# An antibody Fv against a Natrinema cupin

The starting design is an antibody Fv that rests on a cupin from Natrinema through loops of both its heavy chain (HC) and its light chain (LC).

Target sequence: MRYSVVDPGDLERVDERPCDLRRLSDAAGMENVAINRFDAEPGEQLPLAYHSHETQEEVFVVLSGTLHVETPDEEFTVPQGSLFAVEPGAPQRAYNPDDADDSVSVIAVGAPAVDGDAVPYEPEE

Starting Fv: VH: QVQLVQSGAEVKKPGSSVKVSCKASGGIYFGIIASWVRQAPGQGLEWMGGIIIVDKKPNYAQKFQGRVTITADESSAYMELSSLRSEDTAVYYCATDIETDYGPSRFYWGQGTLVTVSS VL: DIQMTQSPSTLSASVGDRVTITCRASQNIYKYVAWYQQKPGKAPNLLIYKASNLETGVPSRFSGSGSGTEFTLTISSLQPDDLATYYCQQYNSGRTFGQGTKVEVK

The two are predicted to dock like this:
């Protein structure tokens, strides 16, 4: 397969996730990047847990709504059209707050595409 | 790594309920997703359902919808199966996936709990 | 629910033989398959995840392949310690195990 178009609407929602996740890069047969579509309603978070990646760089591209990102040092707000970048080793938790007016839609890209790279982070305090 | 310790064997009568517990030993975390899998004598593995620890949102296999309730706290998960019948005699395993985001769904397993349903 | 049809049900082979176990999914599950080994009286152990990734500590004689609807677990050179029942599991939508393959060493 040299070329493909993947429509998130043609994919089933991944079970056992805190929000709506569609696995785009795997559906496209890509091996070097992980690309996922997330749609989070108010109160939902994107990850299963607050975490960091050991080797993977990760970016979140906000397609609609406003993404909030908790980190050990500060909270970030990422508006539609903006990108949030995470270096390996940096803990974060991306989410849509309970009091949000709208859902948030995000494309997450991770490179290299590695399995088992995420490490849970437990915040003190 | 994570070790899961389950409650002891139980003998139950048809029509009753059983609640099996599973505790992560030595850990503050129980993992990210807690799942329950059963195995009847001489039979294969059967996934019953699971729960996302962060939001306590359960997901149940269709076969068990309405009879199973899965709950969790900070270090433990619980599975309650109601309206027991002899076909529910099985070893019940808890399992957890300690990988987060984009990782595989991998189970680390408890030792199993034998539940015998007989009149 | 996605059905996983595993074959063969029982397999008998000599030490050193190449062993192949297959699973067929009732619909496309991309690469979301895991393989487990279960020895008598024990909980299952993970061997392979996402169709082809070897879990840490698993001997390199185990390998997995496949995508879409057909998946294979291969043991390149069967050892006495490989006496067990092997299960595939899909995790694309819910979780479903195959019926299992009991491997006996001649």
């Amino acid at each position: 397969m040299r070329y493909s178009v993947v429509d998130p609407g043609d994919l089933e929602r991944v079970d056992e996730r805190p929000c709506d996740l569609r696995r785009l890069s795997d559906a496209a047969g890509m091996e070097n990047v992980a690309i996922n579509r997330f749609d989070a309603e108010p109160g939902e978070q994107l990850p299963l847990a607050y975490h960091s990646h050991e080797t993977q760089e990760e970016v979140f591209v906000v397609l609609s709504g406003t993404l909030h990102v908790e980190t050990p040092d500060e909270e970030f707000t990422v508006p539609q059209g903006s990108l949030f970048a995470v270096e390996p080793g940096a803990p974060q938790r991306a989410y849509n707050p309970d009091d949000a007016d709208d859902s948030v839609s995000v494309i997450a890209v991770g490179a290299p595409a590695v399995d088992g790279d995420a490490v849970p982070y437990e915040p003190e305090e | 790594q994570v070790q899961l310790v389950q409650s002891g064997a139980e003998v139950k009568k048809p029509g009753s309920s059983v609640k099996v517990s599973c505790k992560a030993s030595g850990g503050i975390y129980f993992g990210i997703i807690a799942s329950w899998v059963r195995q009847a004598p001489g039979q294969g593995l059967e996934w019953m359902g699971g729960i996302i620890i962060v939001d306590k949102k359960p997901n149940y296999a269709q076969k068990f919808q309405g009879r199973v309730t899965i709950t969790a706290d900070e270090s433990s998960a619980y599975m309650e199966l109601s309206s027991l019948r002899s076909e529910d005699t099985a070893v019940y395993y808890c399992a957890t996936d300690i990988e987060t985001d984009y990782g595989p769904s991998r189970f680390y397993w408890g030792q199993g709990t034998l539940v015998t349903v007989s009149s | 629910d996605i059905q996983m049809t595993q074959s063969p049900s029982t397999l008998s082979a000599s030490v050193g033989d190449r062993v192949t176990i297959t699973c067929r999914a009732s619909q496309n599950i991309y690469k979301y398959v895991a393989w487990y080994q279960q020895k008598p009286g024990k909980a299952p152990n993970l061997l392979i995840y996402k169709a082809s990734n070897l879990e840490t500590g698993v001997p390199s004689r185990f390998s997995g392949s496949g995508s879409g609807t057909e998946f294979t677990l291969t043991i390149s050179s069967l050892q006495p310690d490989d006496l067990a029942t092997y299960y595939c599991q899909q995790y694309n939508s819910g979780r479903t195990f195959g019926q299992g393959t009991k491997v006996e060493v001649k």

Numbering is sequential along each chain, and residues without an HC or LC label belong to the target. All structures are computer models, and all effects on binding are predicted from them rather than measured.

LC CDR1 lies against Arg23 and the helical residues Asp26 and Ala27, while LC CDR2 meets Asp115. LC CDR3 follows the acidic loop from Glu12 to Glu16. HC CDR1 and CDR2 cover Glu16 to Pro18, Gln45 and Leu48, and HC CDR3 reaches Asn36 and His51. Each mutant is compared with the baseline, the best design up to that point.

## HC CDR3 and the LC loops

The first mutant, HC T100S, changes a CDR3 threonine with no stable target contact. It is predicted to bind neither more strongly nor more weakly, and the baseline stands. The pose shifts, but serine also finds no partner, suggesting that the lost methyl group contributes little.

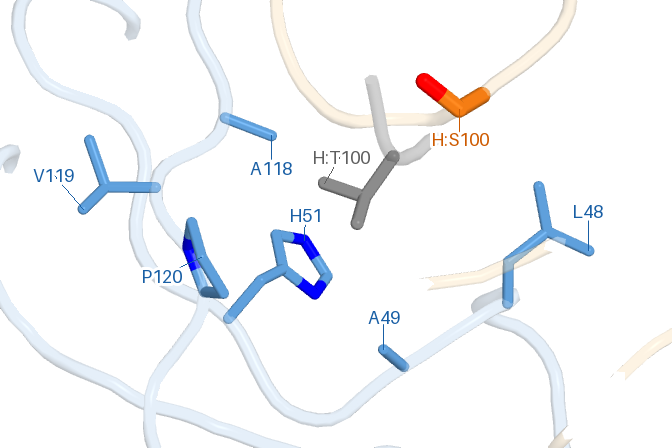
HC T100S near Leu48, Ala49, His51 and Ala118 to Pro120, with the old side chain gray, the new one orange and the target blue. Dashes in these pictures mark polar contacts in a single prediction; the text goes by what most predictions agree on, which may be fewer bonds.

LC Y32N replaces a tyrosine that packs against Arg23 and Asp26 and hydrogen-bonds to the latter. This mutant is expected to hold the target less well than the baseline. Asparagine only grazes the two residues, probably because it is too short.

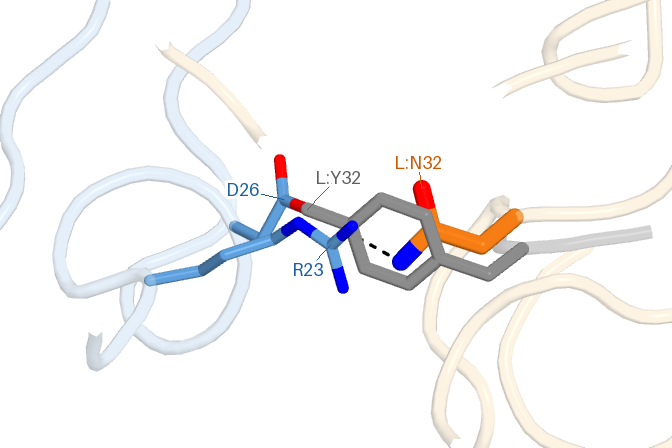
LC Y32N beside Arg23 and Asp26.

LC S93Q lengthens a serine that hydrogen-bonds to Glu12. Predicted binding is improved, and the mutant becomes the baseline. Glutamine hydrogen-bonds to the backbone of Arg13 and Asp15, and HC Asn59 now packs against Glu16. The longer amide likely reaches main-chain groups that serine cannot.

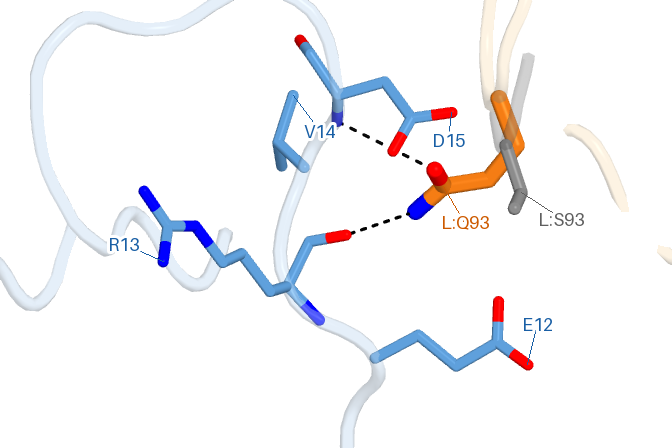
LC S93Q along Glu12, Arg13, Val14 and Asp15.

## The CDR1 loops and HC CDR2 and CDR3

In HC I32T + HC E99A + LC Y32K, the original isoleucine packs on Leu48 and Ala49, the glutamate brushes Leu48, and the tyrosine packs and hydrogen-bonds with both Arg23 and Asp26. The model suggests that these changes greatly hinder recognition. HC Thr32 keeps only Leu48, and HC Ala99 has no lasting contact. LC Lys32 forms a salt bridge with Asp26 but sits close to positively charged Arg23. Repulsion and lost packing may both contribute, though the changes cannot be separated.

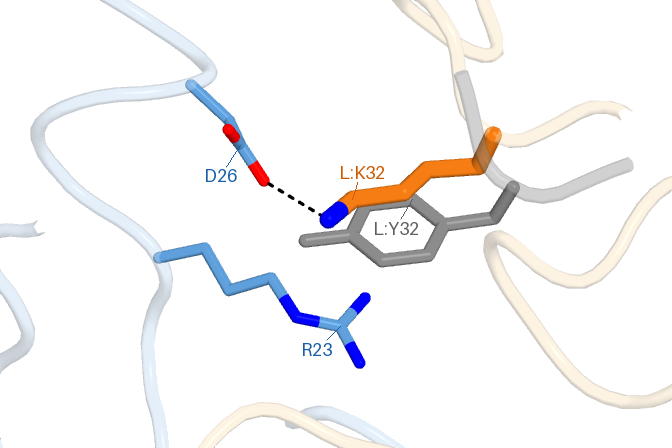
LC Y32K beside Arg23 and Asp26.

HC D55N + HC T100S + LC Y30Q alters an aspartate that grazes Pro18, a threonine that now grazes Arg17, Leu48 and Ala118, and a tyrosine packed on Asp26 and Ala27. Computed affinity declines. HC Asn55 still brushes Pro18, HC Ser100 has no stable contact, and LC Gln30 scarcely meets the helix. Loss of the ring is a plausible cause, but it is not isolated here.

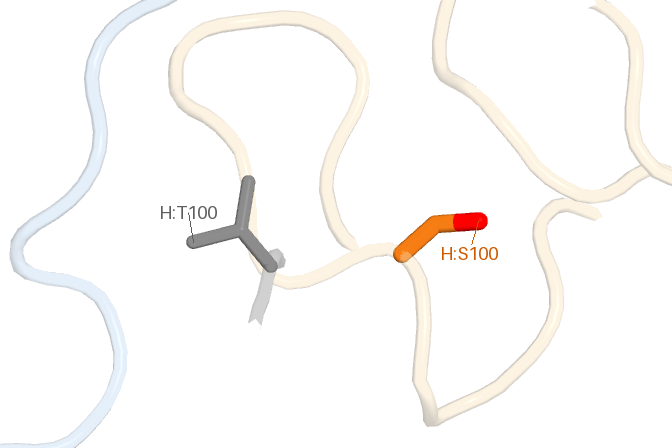
HC T100S, with the old binder overlaid on the new pose and no target residue near enough to draw.

Consider HC Y102P, at a tyrosine that packs on His53, Gln56 and Glu58 and hydrogen-bonds to Glu58. Predicted affinity is lowered relative to the baseline. Proline packs on Pro120 instead, and a new salt bridge between HC Glu99 and Arg17 does not make up the difference. Proline lacks the reach and hydroxyl of tyrosine and may also distort the loop.

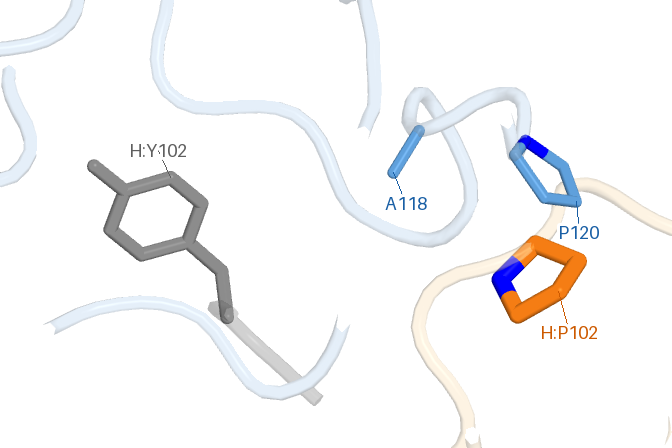
HC Y102P near Ala118 and Pro120, with the old binder overlaid on the new pose.

HC D101S + HC Y102H + LC Y32H replaces both of these tyrosines, the one at Glu58 and the one at Arg23 and Asp26, along with an aspartate that pairs with Arg17 and packs on Pro47. The mutant is predicted to be a far weaker binder. HC Ser101 hydrogen-bonds to His53 and HC His102 to Asn36, while LC His32 keeps both hydrogen bonds but loses packing on Asp26. These polar contacts apparently cannot replace the salt bridge and ring packing lost together.

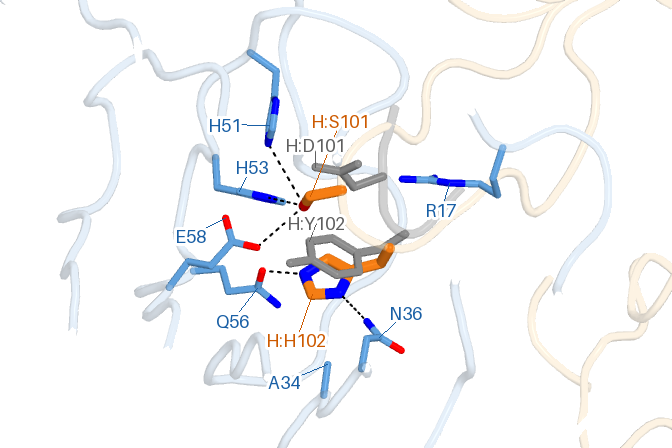
HC D101S + HC Y102H among Arg17, Asn36, His51, His53 and Glu58.

HC V54R + HC D101G + LC Y30K changes a valine packed on Pro18 and Gln45, the aspartate paired with Arg17, and the tyrosine on the helix. It is expected to bind far worse than the baseline. The model finds no reliable placement for this Fv, so contacts cannot explain the loss.

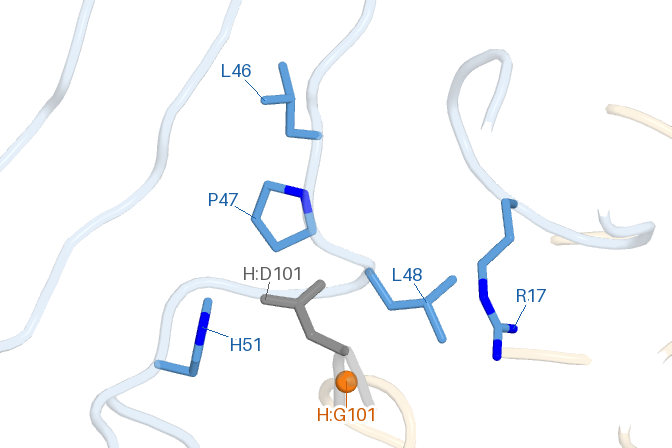
HC D101G with Arg17, Leu46, Pro47, Leu48 and His51.

## HC CDR3 and the LC CDR1 tyrosines

HC T100V swaps a hydroxyl for a methyl group in the threonine that lightly touches Arg17, Leu48 and Ala118. Predicted binding is preserved, and the baseline is unchanged. Valine packs on Arg23, but HC Lys57 loses its salt bridge with Glu44 and HC Tyr102 leaves His53, so gains and losses may cancel.

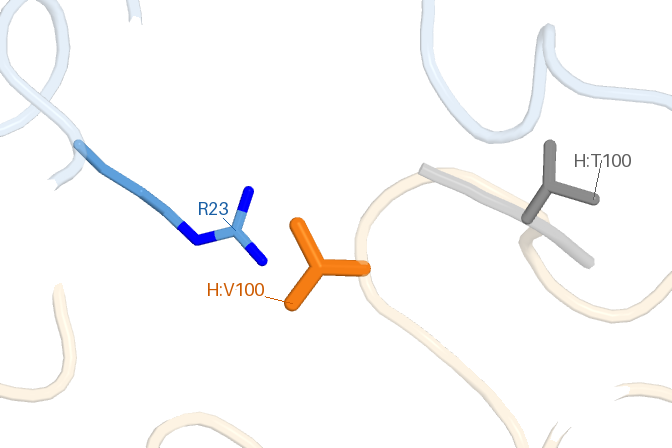
HC T100V beside Arg23, with the old binder overlaid on the new pose.

HC E99D shortens the glutamate that brushes Leu48. The model suggests little effect on recognition, and the baseline again stands. Aspartate grazes Gly116, consistent with a peripheral role. HC Asp101 loses its salt bridge with Arg17 at no evident net cost.

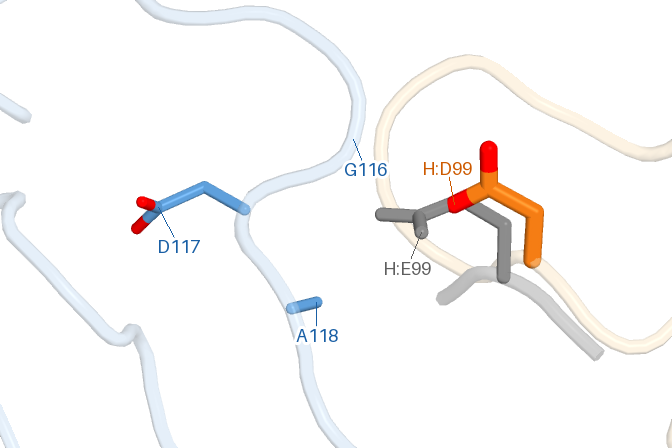
HC E99D near Gly116, Asp117 and Ala118.

LC Y32F removes only the hydroxyl from the tyrosine bonded to Arg23 and Asp26. Computed affinity declines. Phenylalanine packs on both residues but cannot hydrogen-bond to them, and several HC contacts also shift. Taken with the asparagine mutant, this suggests that the site needs both the ring and its polar tip.

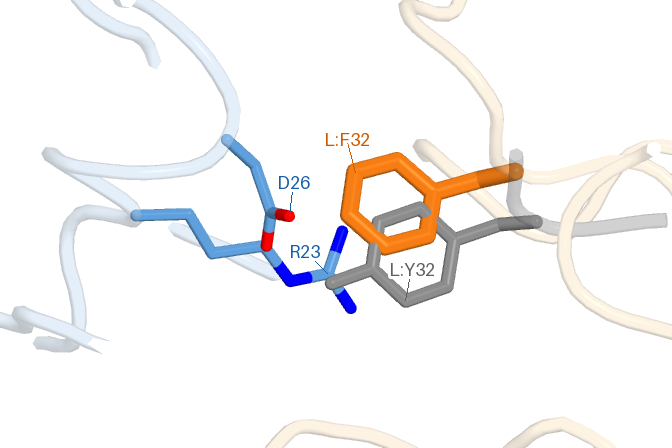
LC Y32F against Arg23 and Asp26.

Consider next LC Y30R, at the tyrosine covering Asp26 and Ala27. Predicted affinity is sharply lowered. Arginine packs on Asp26 without forming a salt bridge and loses Ala27, while LC Gln93 loses its bond to the Asp15 backbone. A flat ring probably suits this helix better than a flexible cation, although the contacts only partly explain so large a loss.

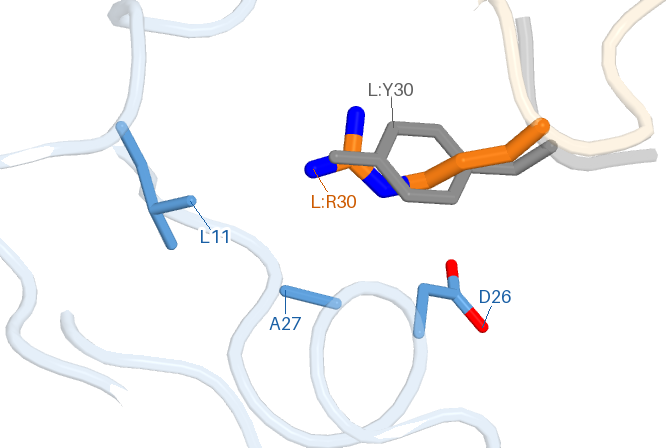
LC Y30R near Leu11, Asp26 and Ala27.

## The two CDR3 loops

HC E99D + HC T100V + LC N92Y combines the two earlier changes at lightly contacting HC positions with one at an asparagine that grazes Arg23. The mutant is predicted to be the stronger binder and becomes the baseline. LC Tyr92 packs on Arg23 and hydrogen-bonds to it through its own backbone. HC Val100 now settles against Ala49, His51, Ala118 and Pro120, a largely nonpolar patch, while HC Asp99 stays peripheral. Both HC changes are neutral alone, which hints at a role for the tyrosine, but the three may act together.

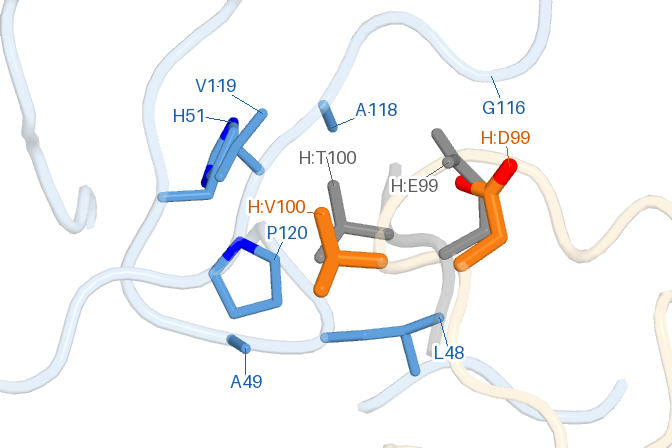
HC E99D + HC T100V among Leu48, Ala49, His51, Gly116 and Ala118 to Pro120.

LC G94R adds a side chain to a glycine whose backbone hydrogen-bonds to Asp15. This mutant is expected to hold the target better than the baseline, and it is carried forward. Arginine forms a salt bridge with Asp15, next to the existing one between LC Arg95 and Glu16, and HC Val54 and HC Asp55 gain packing on Pro18. Charge complementarity with the acidic loop is the likely reason.

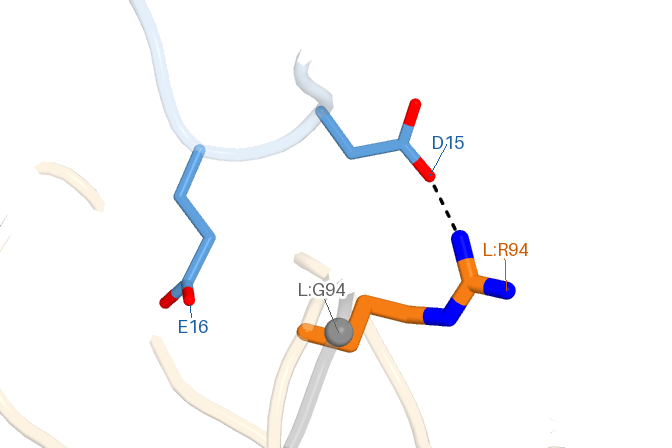
LC G94R beside Asp15 and Glu16.

## The assembled interface

The best design carries HC E99D + HC T100V + LC N92Y + LC S93Q + LC G94R. It is predicted to bind far better than the starting Fv, with a confidently modelled interface.

Final Fv: VH: QVQLVQSGAEVKKPGSSVKVSCKASGGIYFGIIASWVRQAPGQGLEWMGGIIIVDKKPNYAQKFQGRVTITADESSAYMELSSLRSEDTAVYYCATDIDVDYGPSRFYWGQGTLVTVSS VL: DIQMTQSPSTLSASVGDRVTITCRASQNIYKYVAWYQQKPGKAPNLLIYKASNLETGVPSRFSGSGSGTEFTLTISSLQPDDLATYYCQQYYQRRTFGQGTKVEVK

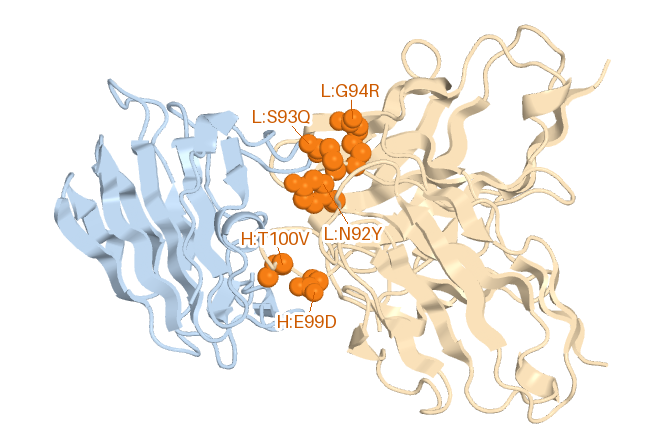
The final complex, with the target pale blue, the Fv pale orange and the changed side chains as orange spheres.

The predictions favor an LC CDR3 matched to the target's acidic loop, with glutamine at 93 to reach the backbone and arginines at 94 and 95 to pair with Asp15 and Glu16. They also favor tyrosines at LC 30 on the helix, at LC 32 across Arg23 and Asp26, and at HC 102 against Glu58. LC Tyr92 on Arg23 and HC Val100 on the patch around Ala118 and Pro120 are supported only in combination, and HC 99 accepts either acidic residue.

The changes to avoid are replacements of the three tyrosines at LC 30, LC 32 and HC 102, since every mutant lacking one is predicted to bind less well. Positive charge is favored where it pairs with Asp15, but the models give no support for placing it at LC 30 or LC 32, despite the nearby Asp26.